The target is protein ApaG: MYRAVTRQIEVTVEPNFVPEQSSADRSRYFWSYTIVITNSGEETVQLKTRHWIITDATGRQQEVKGEGVVGEQPTLAPGERFEYTSGVPLSTASGFMTGRYQMVSESGERFEIDVPTFSLDSPDNKRVLN

The starting antibody Fv, numbered sequentially along each chain: VH: QVQLQESGPGLVKPSETLSLTCTVSGFSVRGANWHWVRQAPGKGLEWLGVITSSGDTKYNTPFTSRLTISVDTSKNQFSLKLSSVTAADTAVYYCARLRDGAFDHWGQGTLVTVSS VL: EIVLTQSPDFQSVTPKEKVTITCRASQSVIILLHWYQQKPDQSPKLLIKHASQLVSGIPSRFSGSGSGTDFTLTINSLEAEDAATYYCQQSEDLLLTFGQGTKLEIK

Predicted structure:
Amino acid sequence: MYRAVTRQIEVTVEPNFVPEQSSADRSRYFWSYTIVITNSGEETVQLKTRHWIITDATGRQQEVKGEGVVGEQPTLAPGERFEYTSGVPLSTASGFMTGRYQMVSESGERFEIDVPTFSLDSPDNKRVLN
Amino acid sequence: QVQLQESGPGLVKPSETLSLTCTVSGFSVRGANWHWVRQAPGKGLEWLGVITSSGDTKYNTPFTSRLTISVDTSKNQFSLKLSSVTAADTAVYYCARLRDGAFDHWGQGTLVTVSS
Amino acid sequence: EIVLTQSPDFQSVTPKEKVTITCRASQSVIILLHWYQQKPDQSPKLLIKHASQLVSGIPSRFSGSGSGTDFTLTINSLEAEDAATYYCQQSEDLLLTFGQGTKLEIK
Repeated sequence: MYRAVTRQIEVTVEPNFVPEQSSADRSRYFWSYTIVITNSGEETVQLKTRHWIITDATGRQQEVKGEGVVGEQPTLAPGERFEYTSGVPLSTASGFMTGRYQMVSESGERFEIDVPTFSLDSPDNKRVLN
Repeated sequence: QVQLQESGPGLVKPSETLSLTCTVSGFSVRGANWHWVRQAPGKGLEWLGVITSSGDTKYNTPFTSRLTISVDTSKNQFSLKLSSVTAADTAVYYCARLRDGAFDHWGQGTLVTVSS
Repeated sequence: EIVLTQSPDFQSVTPKEKVTITCRASQSVIILLHWYQQKPDQSPKLLIKHASQLVSGIPSRFSGSGSGTDFTLTINSLEAEDAATYYCQQSEDLLLTFGQGTKLEIK
């Protein structure tokens, strides 16, 4: 479980390697990840965009920018949470992923929140996690 | 526990505006994004658009000039207006809730017929 | 726009048979692909989300597989009540799309 907090909005990530969607023979490694966003602040916020930076074991980076997550731009009142699952493929048996969400408050203020950097590890991975 | 119920006229004349309301119970309209989906007789499902509780909307491309989706948080409702209708707009109209990318709750659907 | 193409459009099937329905996306939707069942005069019912996750209350004879662009819905031992139209839907993009549908009839 990886965790970050920005402006009283908590983001947690649980990545899982998915063997049935992976093939070492074809250099395809797939992870699902479940994200929970919890608004512990005092104002309603809405997720507008996502920005991912994905790094493989060779150090090669890929950026993904898009509107919303999983077909949604969730609105979170104080104390509410939003949970979703998505996935990421790599051509290497390990890597890591980080990112941010652009949020908007009730007053129209736009701000960014951090997604914690999380490791993408597989059974073929020899890397030691910190 | 979440229930969605469409309401509105079942018959609309060509060139007029189709107007429907979805009443949400068992869940706050502010807690999700709300969608309209339609299905012409004997045809497949067609996504029309979405509204958030803050009033942000996104419409399917063919409908951008004719479709308006609105939300009324005080009544826990959201609504659809489709202007300048033709016979091609005859369909069952569904309201639905999207959660984690999938539509987990649907209204019962209401048939709207566009006819002279 | 992400186009979802289902195959076949129609299939006449015998009870107890294994049935497969495919959905092909015009570009990768990762695992953000969901399956619905719609019986005549009823609202769609969510069966599977995220390509392979069976929704609570759905019989275990239903399963889904795939990622990227190619997805399969499987009914492992068809029952009479499974006669319906099946739809795939993607949520990788805010502009949501459905496949055209696959109608199953019982012989």

All structures and effects described here come from computation, and none has been measured in an experiment.

## Variant 1: heavy-chain 30 and 98

Problem: What happens on changing heavy-chain arginine 30 to valine in CDR-H1 and leucine 98 to lysine in CDR-H3?

Solution: The pair is predicted to be deleterious, so the starting design stays. Position 30 has no stable target contact either way. Leu98 rests against target Glu72, whereas Lys98 forms a salt bridge with it. Light-chain Ser67 gains a hydrogen bond to target Arg28, but heavy-chain Asp100 loses its backbone bond to Glu72. The salt bridge may not repay that loss, though neither replacement is tested alone.

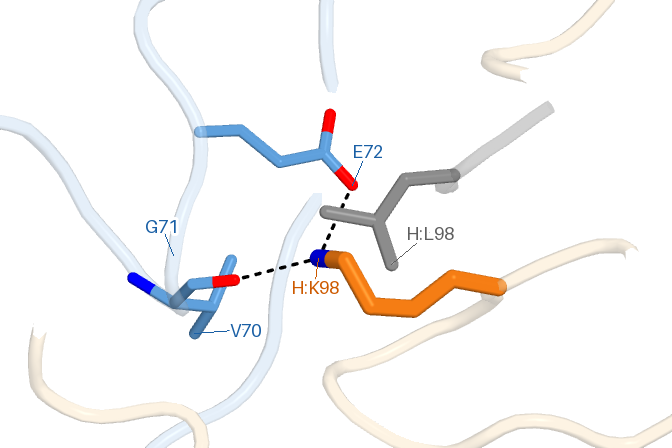
Heavy-chain leucine 98 to lysine, with the old side chain gray, the new one orange, and target Val70, Gly71 and Glu72 blue. In every panel, a dashed line is a polar contact in that particular model; the text goes by what most predictions agree on, which may be fewer bonds.

## Variant 2: heavy-chain 33

Problem: How does changing heavy-chain asparagine 33 to serine in CDR-H1 affect the design?

Solution: It is predicted to be about neutral and is not kept. Asn33 only grazes target Glu72 and Gln73, while Ser33 hydrogen-bonds to Glu72. The gain may be offset by two lost backbone bonds, from heavy-chain Asp100 to Glu72 and from light-chain Gly66 to target Gln21.

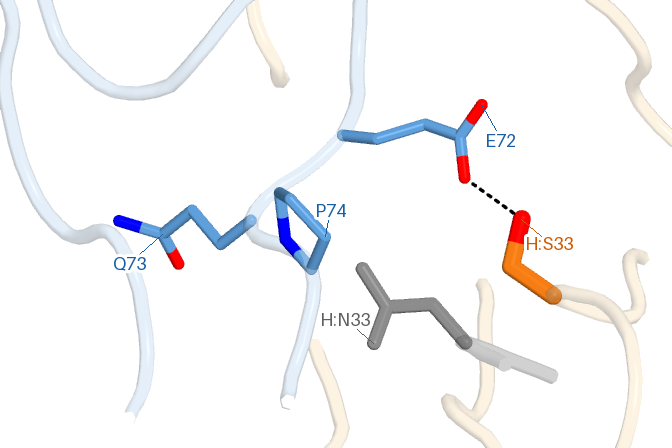
Heavy-chain asparagine 33 to serine, beside target Glu72, Gln73 and Pro74.

## Variant 3: heavy-chain 100

Problem: What follows from changing heavy-chain aspartate 100 to asparagine in CDR-H3?

Solution: The calculation favors it, making this the best design so far. Asn100 still lies against target Tyr84 but lacks the aspartate's hydrogen bonds with target Glu72 and Thr85, so the contacts do not explain the gain. Removing a negative charge near Glu72 may ease repulsion.

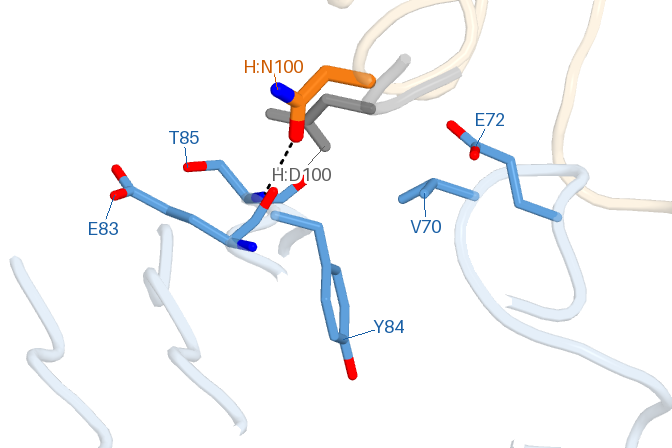
Heavy-chain aspartate 100 to asparagine, with target Glu72, Tyr84 and Thr85.

## Variant 4: light-chain 94

Problem: In CDR-L3, what is the effect of light-chain leucine 94 to aspartate?

Solution: It is predicted to be strongly deleterious and is dropped. Leu94 sits against a target loop at Glu67, Gly71, Glu72 and Gln73. With Asp94, the antibody cannot be placed reliably on the target. A carboxylate would plausibly repel the glutamates while offering less nonpolar surface.

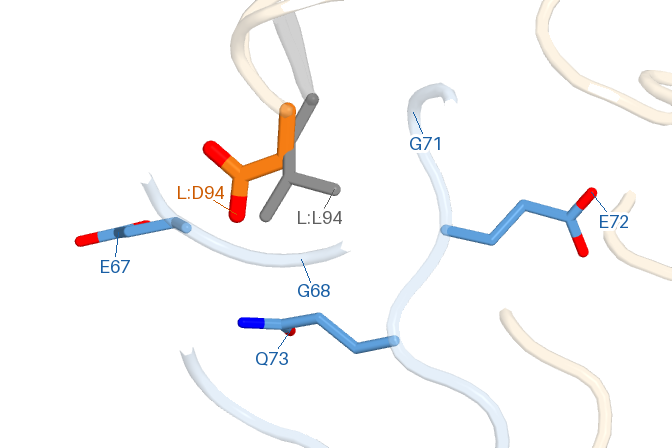
Light-chain leucine 94 to aspartate, near target Glu67, Gly71 and Glu72.

## Variant 5: light-chain 94 and 96

Problem: What about light-chain leucine 94 to histidine together with leucine 96 to asparagine, both in CDR-L3?

Solution: The calculation strongly disfavors the pair, and both leucines stay. Leu94 covers the target loop and Leu96 brushes its Gly71, whereas the variant yields no dependable model of the complex. Polar side chains may suit this patch poorly, but their separate effects are unknown.

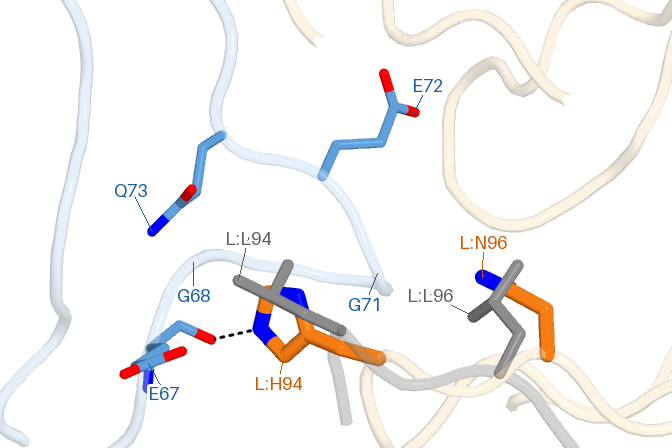
Light-chain leucine 94 to histidine and leucine 96 to asparagine, with target Glu67, Gly71 and Gln73.

## Variant 6: heavy-chain 100 and light-chain 52

Problem: How does heavy-chain asparagine 100 to tyrosine fare alongside light-chain serine 52 to glutamine in CDR-L2?

Solution: The combination is disfavored by the calculation and set aside. Tyr100 trades contact with target Tyr84 for Phe82 and Glu83. Its backbone and that of heavy-chain Gly101 hydrogen-bond to target Glu72, and heavy-chain Ser54 gains a bond to target Gln46. Light-chain position 52 only skims target Gln21 either way. The contacts leave the decline unexplained, and show that added bonds need not improve a design.

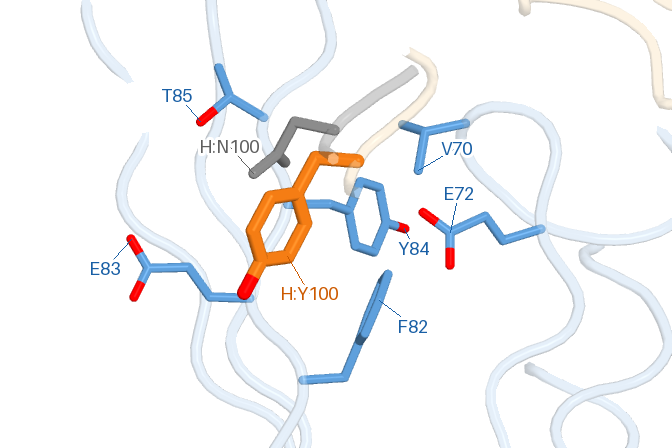
Heavy-chain asparagine 100 to tyrosine, beside target Glu72, Phe82, Glu83 and Tyr84.

## Variant 7: heavy-chain 56

Problem: What does heavy-chain aspartate 56 to glutamate do in CDR-H2?

Solution: Its predicted effect is roughly neutral, so Asp56 remains. The longer side chain keeps the hydrogen bond to target Gln46 and adds a salt bridge with target Lys48. The cost of ordering and desolvating flexible charged groups may cancel that attraction.

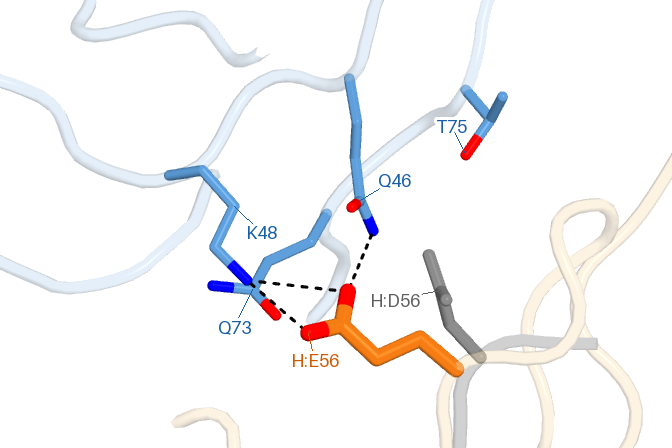
Heavy-chain aspartate 56 to glutamate, with target Gln46 and Lys48.

## Variant 8: heavy-chain 100 and light-chain 91

Problem: What results from heavy-chain asparagine 100 to serine plus light-chain serine 91 to tryptophan in CDR-L3?

Solution: This variant is predicted to be strongly deleterious and is discarded. Beforehand, Asn100 leans on target Tyr84, and Ser91 makes a backbone-to-backbone hydrogen bond with target Gly71. Afterward, no trustworthy binding arrangement emerges. Tryptophan may be too bulky for that close approach, although the heavy-chain replacement could also contribute.

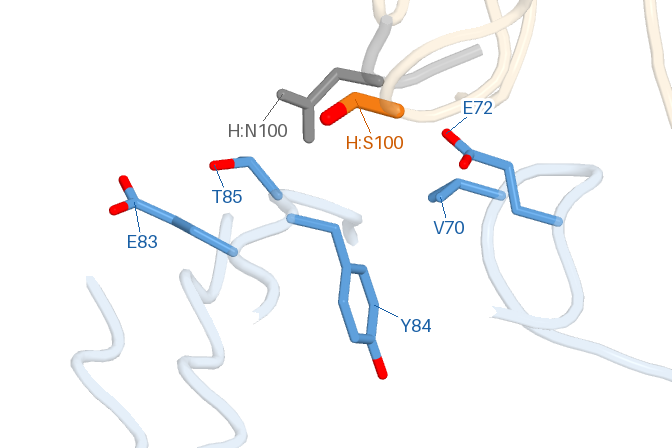
Heavy-chain asparagine 100 to serine, near target Glu72, Tyr84 and Thr85.

## Variant 9: light-chain 94

Problem: How does the design respond to light-chain leucine 94 to proline?

Solution: The replacement is predicted to be beneficial and is carried forward. Pro94 retains contact with target Glu67, Gly71 and Gln73, though not Glu72. Unlike aspartate or histidine, proline keeps the position nonpolar, and its ring may steady CDR-L3.

Other contacts shift too. Heavy-chain Asp56 leaves target Gln46 and takes over the hydrogen bond to target Thr75 from heavy-chain Ser54. Heavy-chain Asn100 settles against target Thr85, and light-chain Ile30 moves from target Phe30 to Val64.

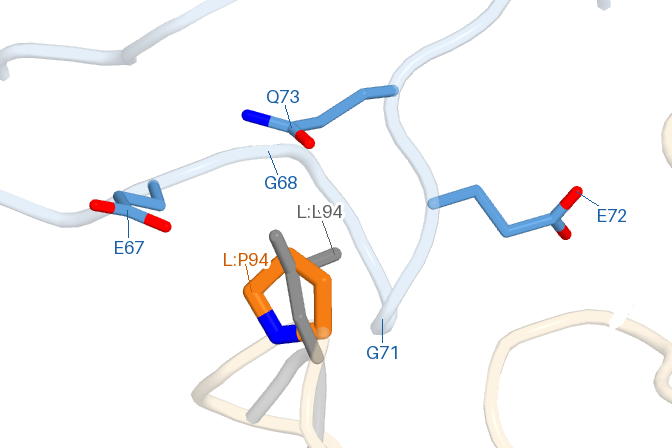
Light-chain leucine 94 to proline, with target Glu67, Gly71 and Gln73.

## Variant 10: heavy-chain 33

Problem: With heavy-chain Asn100 and light-chain Pro94 in place, what does heavy-chain asparagine 33 to serine do?

Solution: Here it is favored by the calculation and joins the best design so far. Both asparagine and serine now hydrogen-bond to target Glu72, and Asn100 loses its packing against target Tyr84, so the contacts offer no clear reason. Since the same replacement is about neutral in the starting design, its value appears to depend on its surroundings.

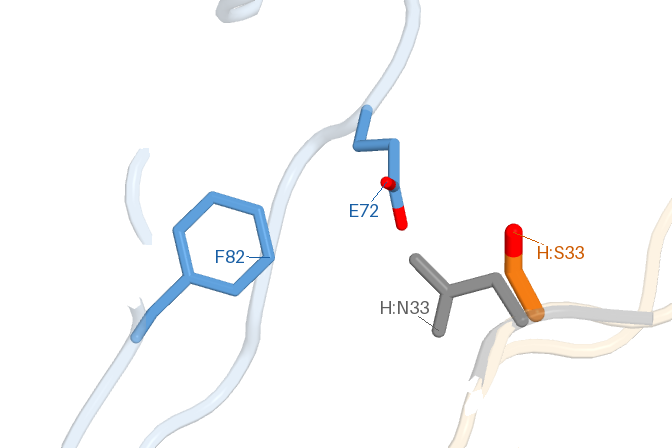
Heavy-chain asparagine 33 to serine, beside target Glu72 and Phe82.

## Variant 11: light-chain 32 and 92

Problem: What comes of light-chain leucine 32 to aspartate in CDR-L1 with glutamate 92 to lysine in CDR-L3?

Solution: The pair is strongly disfavored by the calculation and is not kept. Leu32 lies against target Val70, while Asp32 makes only glancing contact with target Arg50 and Ser86. Lys92 has a backbone hydrogen bond to Arg50 in place of glutamate's salt bridge. Both the lost hydrophobic contact and a positive charge beside arginine probably carry a cost.

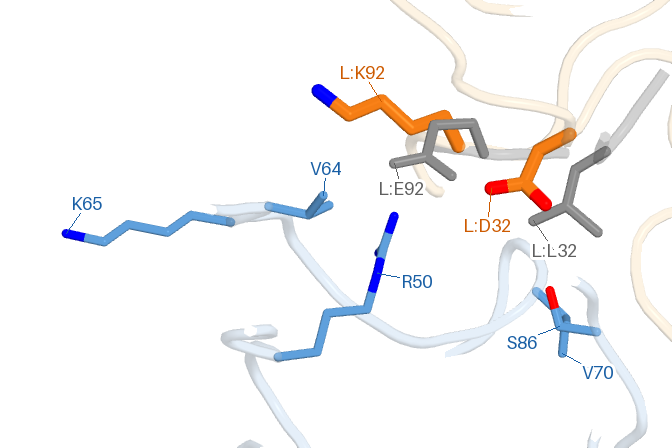
Light-chain leucine 32 to aspartate and glutamate 92 to lysine, with target Arg50, Val70 and Ser86.

## Variant 12: heavy-chain 52 and light-chain 30

Problem: What is the effect of heavy-chain threonine 52 to serine in CDR-H2 with light-chain isoleucine 30 to valine in CDR-L1?

Solution: Together they are predicted to be beneficial, and both are kept. Each trims one carbon from a side chain. Position 52 has no persistent target contact before or after, and Val30 rests on target Val64 as Ile30 does. These contacts reveal neither why the pair helps nor which replacement matters.

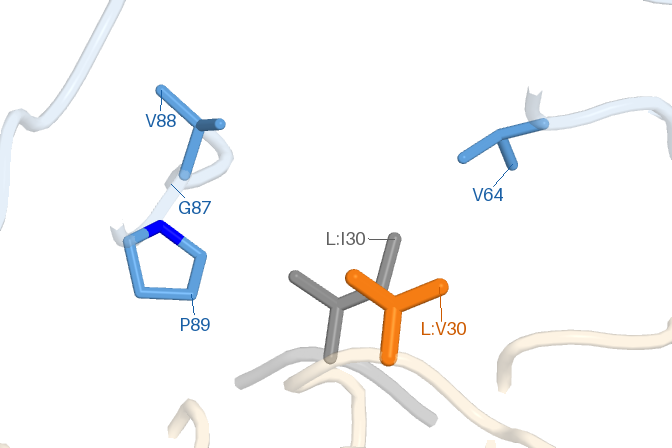
Light-chain isoleucine 30 to valine, near target Val64, Gly87 and Pro89.

## Variant 13: light-chain 50

Problem: In CDR-L2, how does light-chain histidine 50 to serine fare?

Solution: A strongly deleterious effect is predicted, so His50 stays. Histidine lightly touches target Gln21, Phe30, Thr85 and Ser86. Serine makes no lasting contact, and light-chain Gln53 also loses its packing against Gln21. The ring may fill space and support its loop more than its faint contacts suggest.

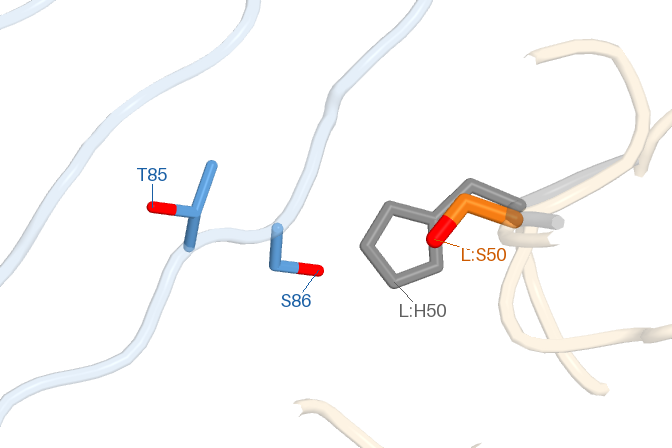
Light-chain histidine 50 to serine, beside target Thr85 and Ser86.

## Variant 14: light-chain 92

Problem: What happens with light-chain glutamate 92 to glutamine?

Solution: The calculation finds it about neutral, and Glu92 is retained. The salt bridge with target Arg50 gives way to side-chain and backbone hydrogen bonds with the same residue. This suggests that an uncharged polar partner serves Arg50 about as well as an acidic one.

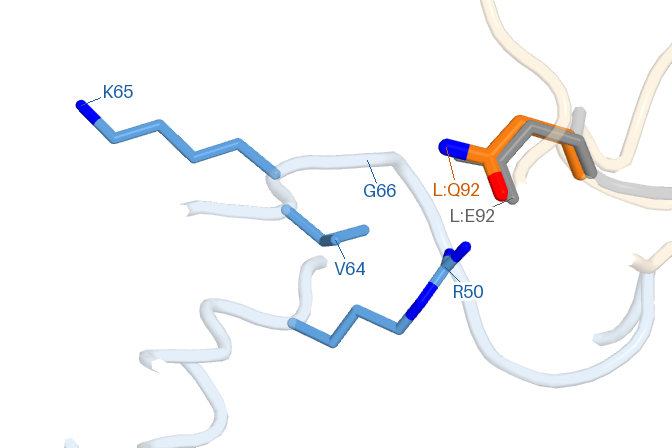
Light-chain glutamate 92 to glutamine, with target Arg50, Val64 and Lys65.

## Variant 15: heavy-chain 54 and 56

Problem: What follows from heavy-chain serine 54 to glycine and aspartate 56 to threonine, both in CDR-H2?

Solution: The pair is predicted to be roughly neutral and is not adopted. Gly54 gives up most of serine's contact with target Thr75, while Thr56 preserves aspartate's hydrogen bond to it. Light-chain Glu92 gains a backbone bond to target Arg50, and light-chain Gln53 no longer rests on target Gln21. These changes may balance out.

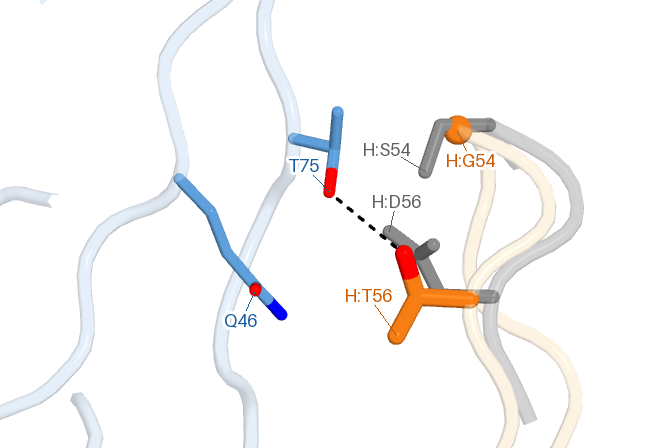
Heavy-chain serine 54 to glycine and aspartate 56 to threonine, near target Gln46 and Thr75.

## Variant 16: heavy-chain 101 and light-chain 93

Problem: How does heavy-chain glycine 101 to arginine in CDR-H3 combine with light-chain aspartate 93 to glutamate in CDR-L3?

Solution: The calculation strongly disfavors the variant, leaving the best design so far unchanged. Gly101 just reaches target Val70, and Asp93 sits near the like-charged target Glu67. The new complex is too uncertain to assign contacts. Arginine may crowd the interface, or glutamate may bring the negative charges closer.

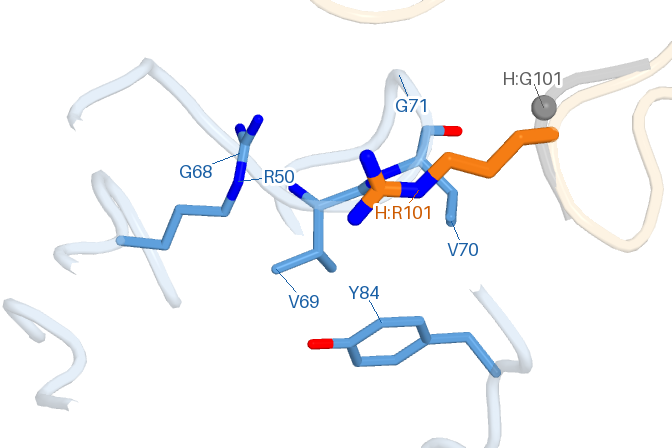
Heavy-chain glycine 101 to arginine, overlaid on the earlier design's pose, with target Arg50, Val70 and Tyr84.

## Variant 17: light-chain 52

Problem: What does light-chain serine 52 to threonine do in CDR-L2?

Solution: It is predicted to make little difference, so Ser52 stays. Serine now both rests against target Gln21 and hydrogen-bonds to it. Threonine keeps that bond and exchanges the packing for a backbone bond, suggesting that either small hydroxyl side chain fits.

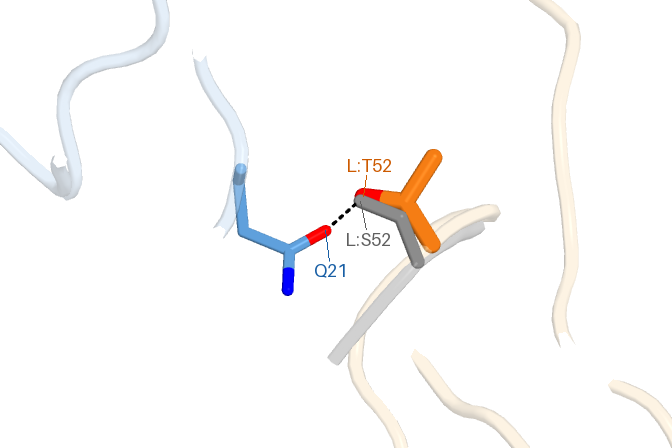
Light-chain serine 52 to threonine, beside target Gln21.

## The resulting design

The best design overall carries heavy-chain asparagine 33 to serine, threonine 52 to serine and aspartate 100 to asparagine, plus light-chain isoleucine 30 to valine and leucine 94 to proline. The calculation strongly favors it over the start and models its interface with confidence.

Its sequence: VH: QVQLQESGPGLVKPSETLSLTCTVSGFSVRGASWHWVRQAPGKGLEWLGVISSSGDTKYNTPFTSRLTISVDTSKNQFSLKLSSVTAADTAVYYCARLRNGAFDHWGQGTLVTVSS VL: EIVLTQSPDFQSVTPKEKVTITCRASQSVVILLHWYQQKPDQSPKLLIKHASQLVSGIPSRFSGSGSGTDFTLTINSLEAEDAATYYCQQSEDPLLTFGQGTKLEIK

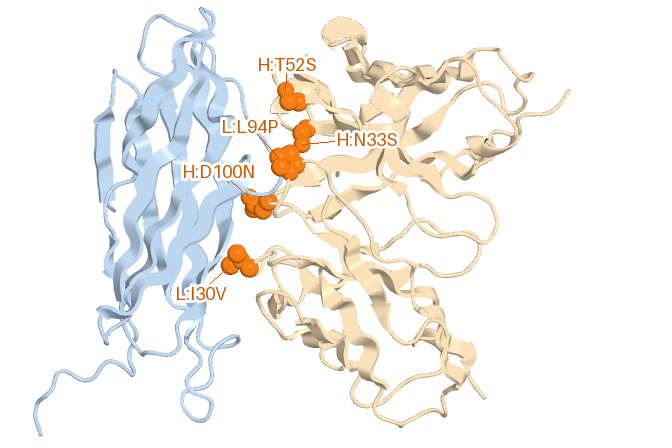
The whole final complex, with the target pale blue, the binder pale orange, and side chains that differ from the start as orange spheres.

## What does ApaG want from a binder?

The predictions favor uncharged partners for the target stretch from Glu67 to Gln73. Light-chain Leu32 and Pro94 and heavy-chain Leu98 supply nonpolar packing, light-chain Ser91 pairs its backbone with target Gly71, and heavy-chain Ser33 hydrogen-bonds to target Glu72. Nearby, asparagine is preferred to aspartate at heavy-chain 100, where it ends up bonded to the backbone of target Thr85.

Around this center, the favored design sets hydrophobic light-chain Val30 against target Val64, and light-chain Ile31 against target Gly87 and Pro89. Target Arg50 accepts glutamate or glutamine at light-chain 92, and target Gln21 accepts serine or threonine at light-chain 52. Heavy-chain 54 and 56, near target Thr75, appear tolerant.

The predictions argue most directly against aspartate at light-chain 94 and against shrinking light-chain His50 to serine. Paired replacements also suggest avoiding new charges at light-chain 32 and heavy-chain 98, a positive charge at light-chain 92, and bulky side chains at light-chain 91 and heavy-chain 100 and 101, though none of these effects is isolated.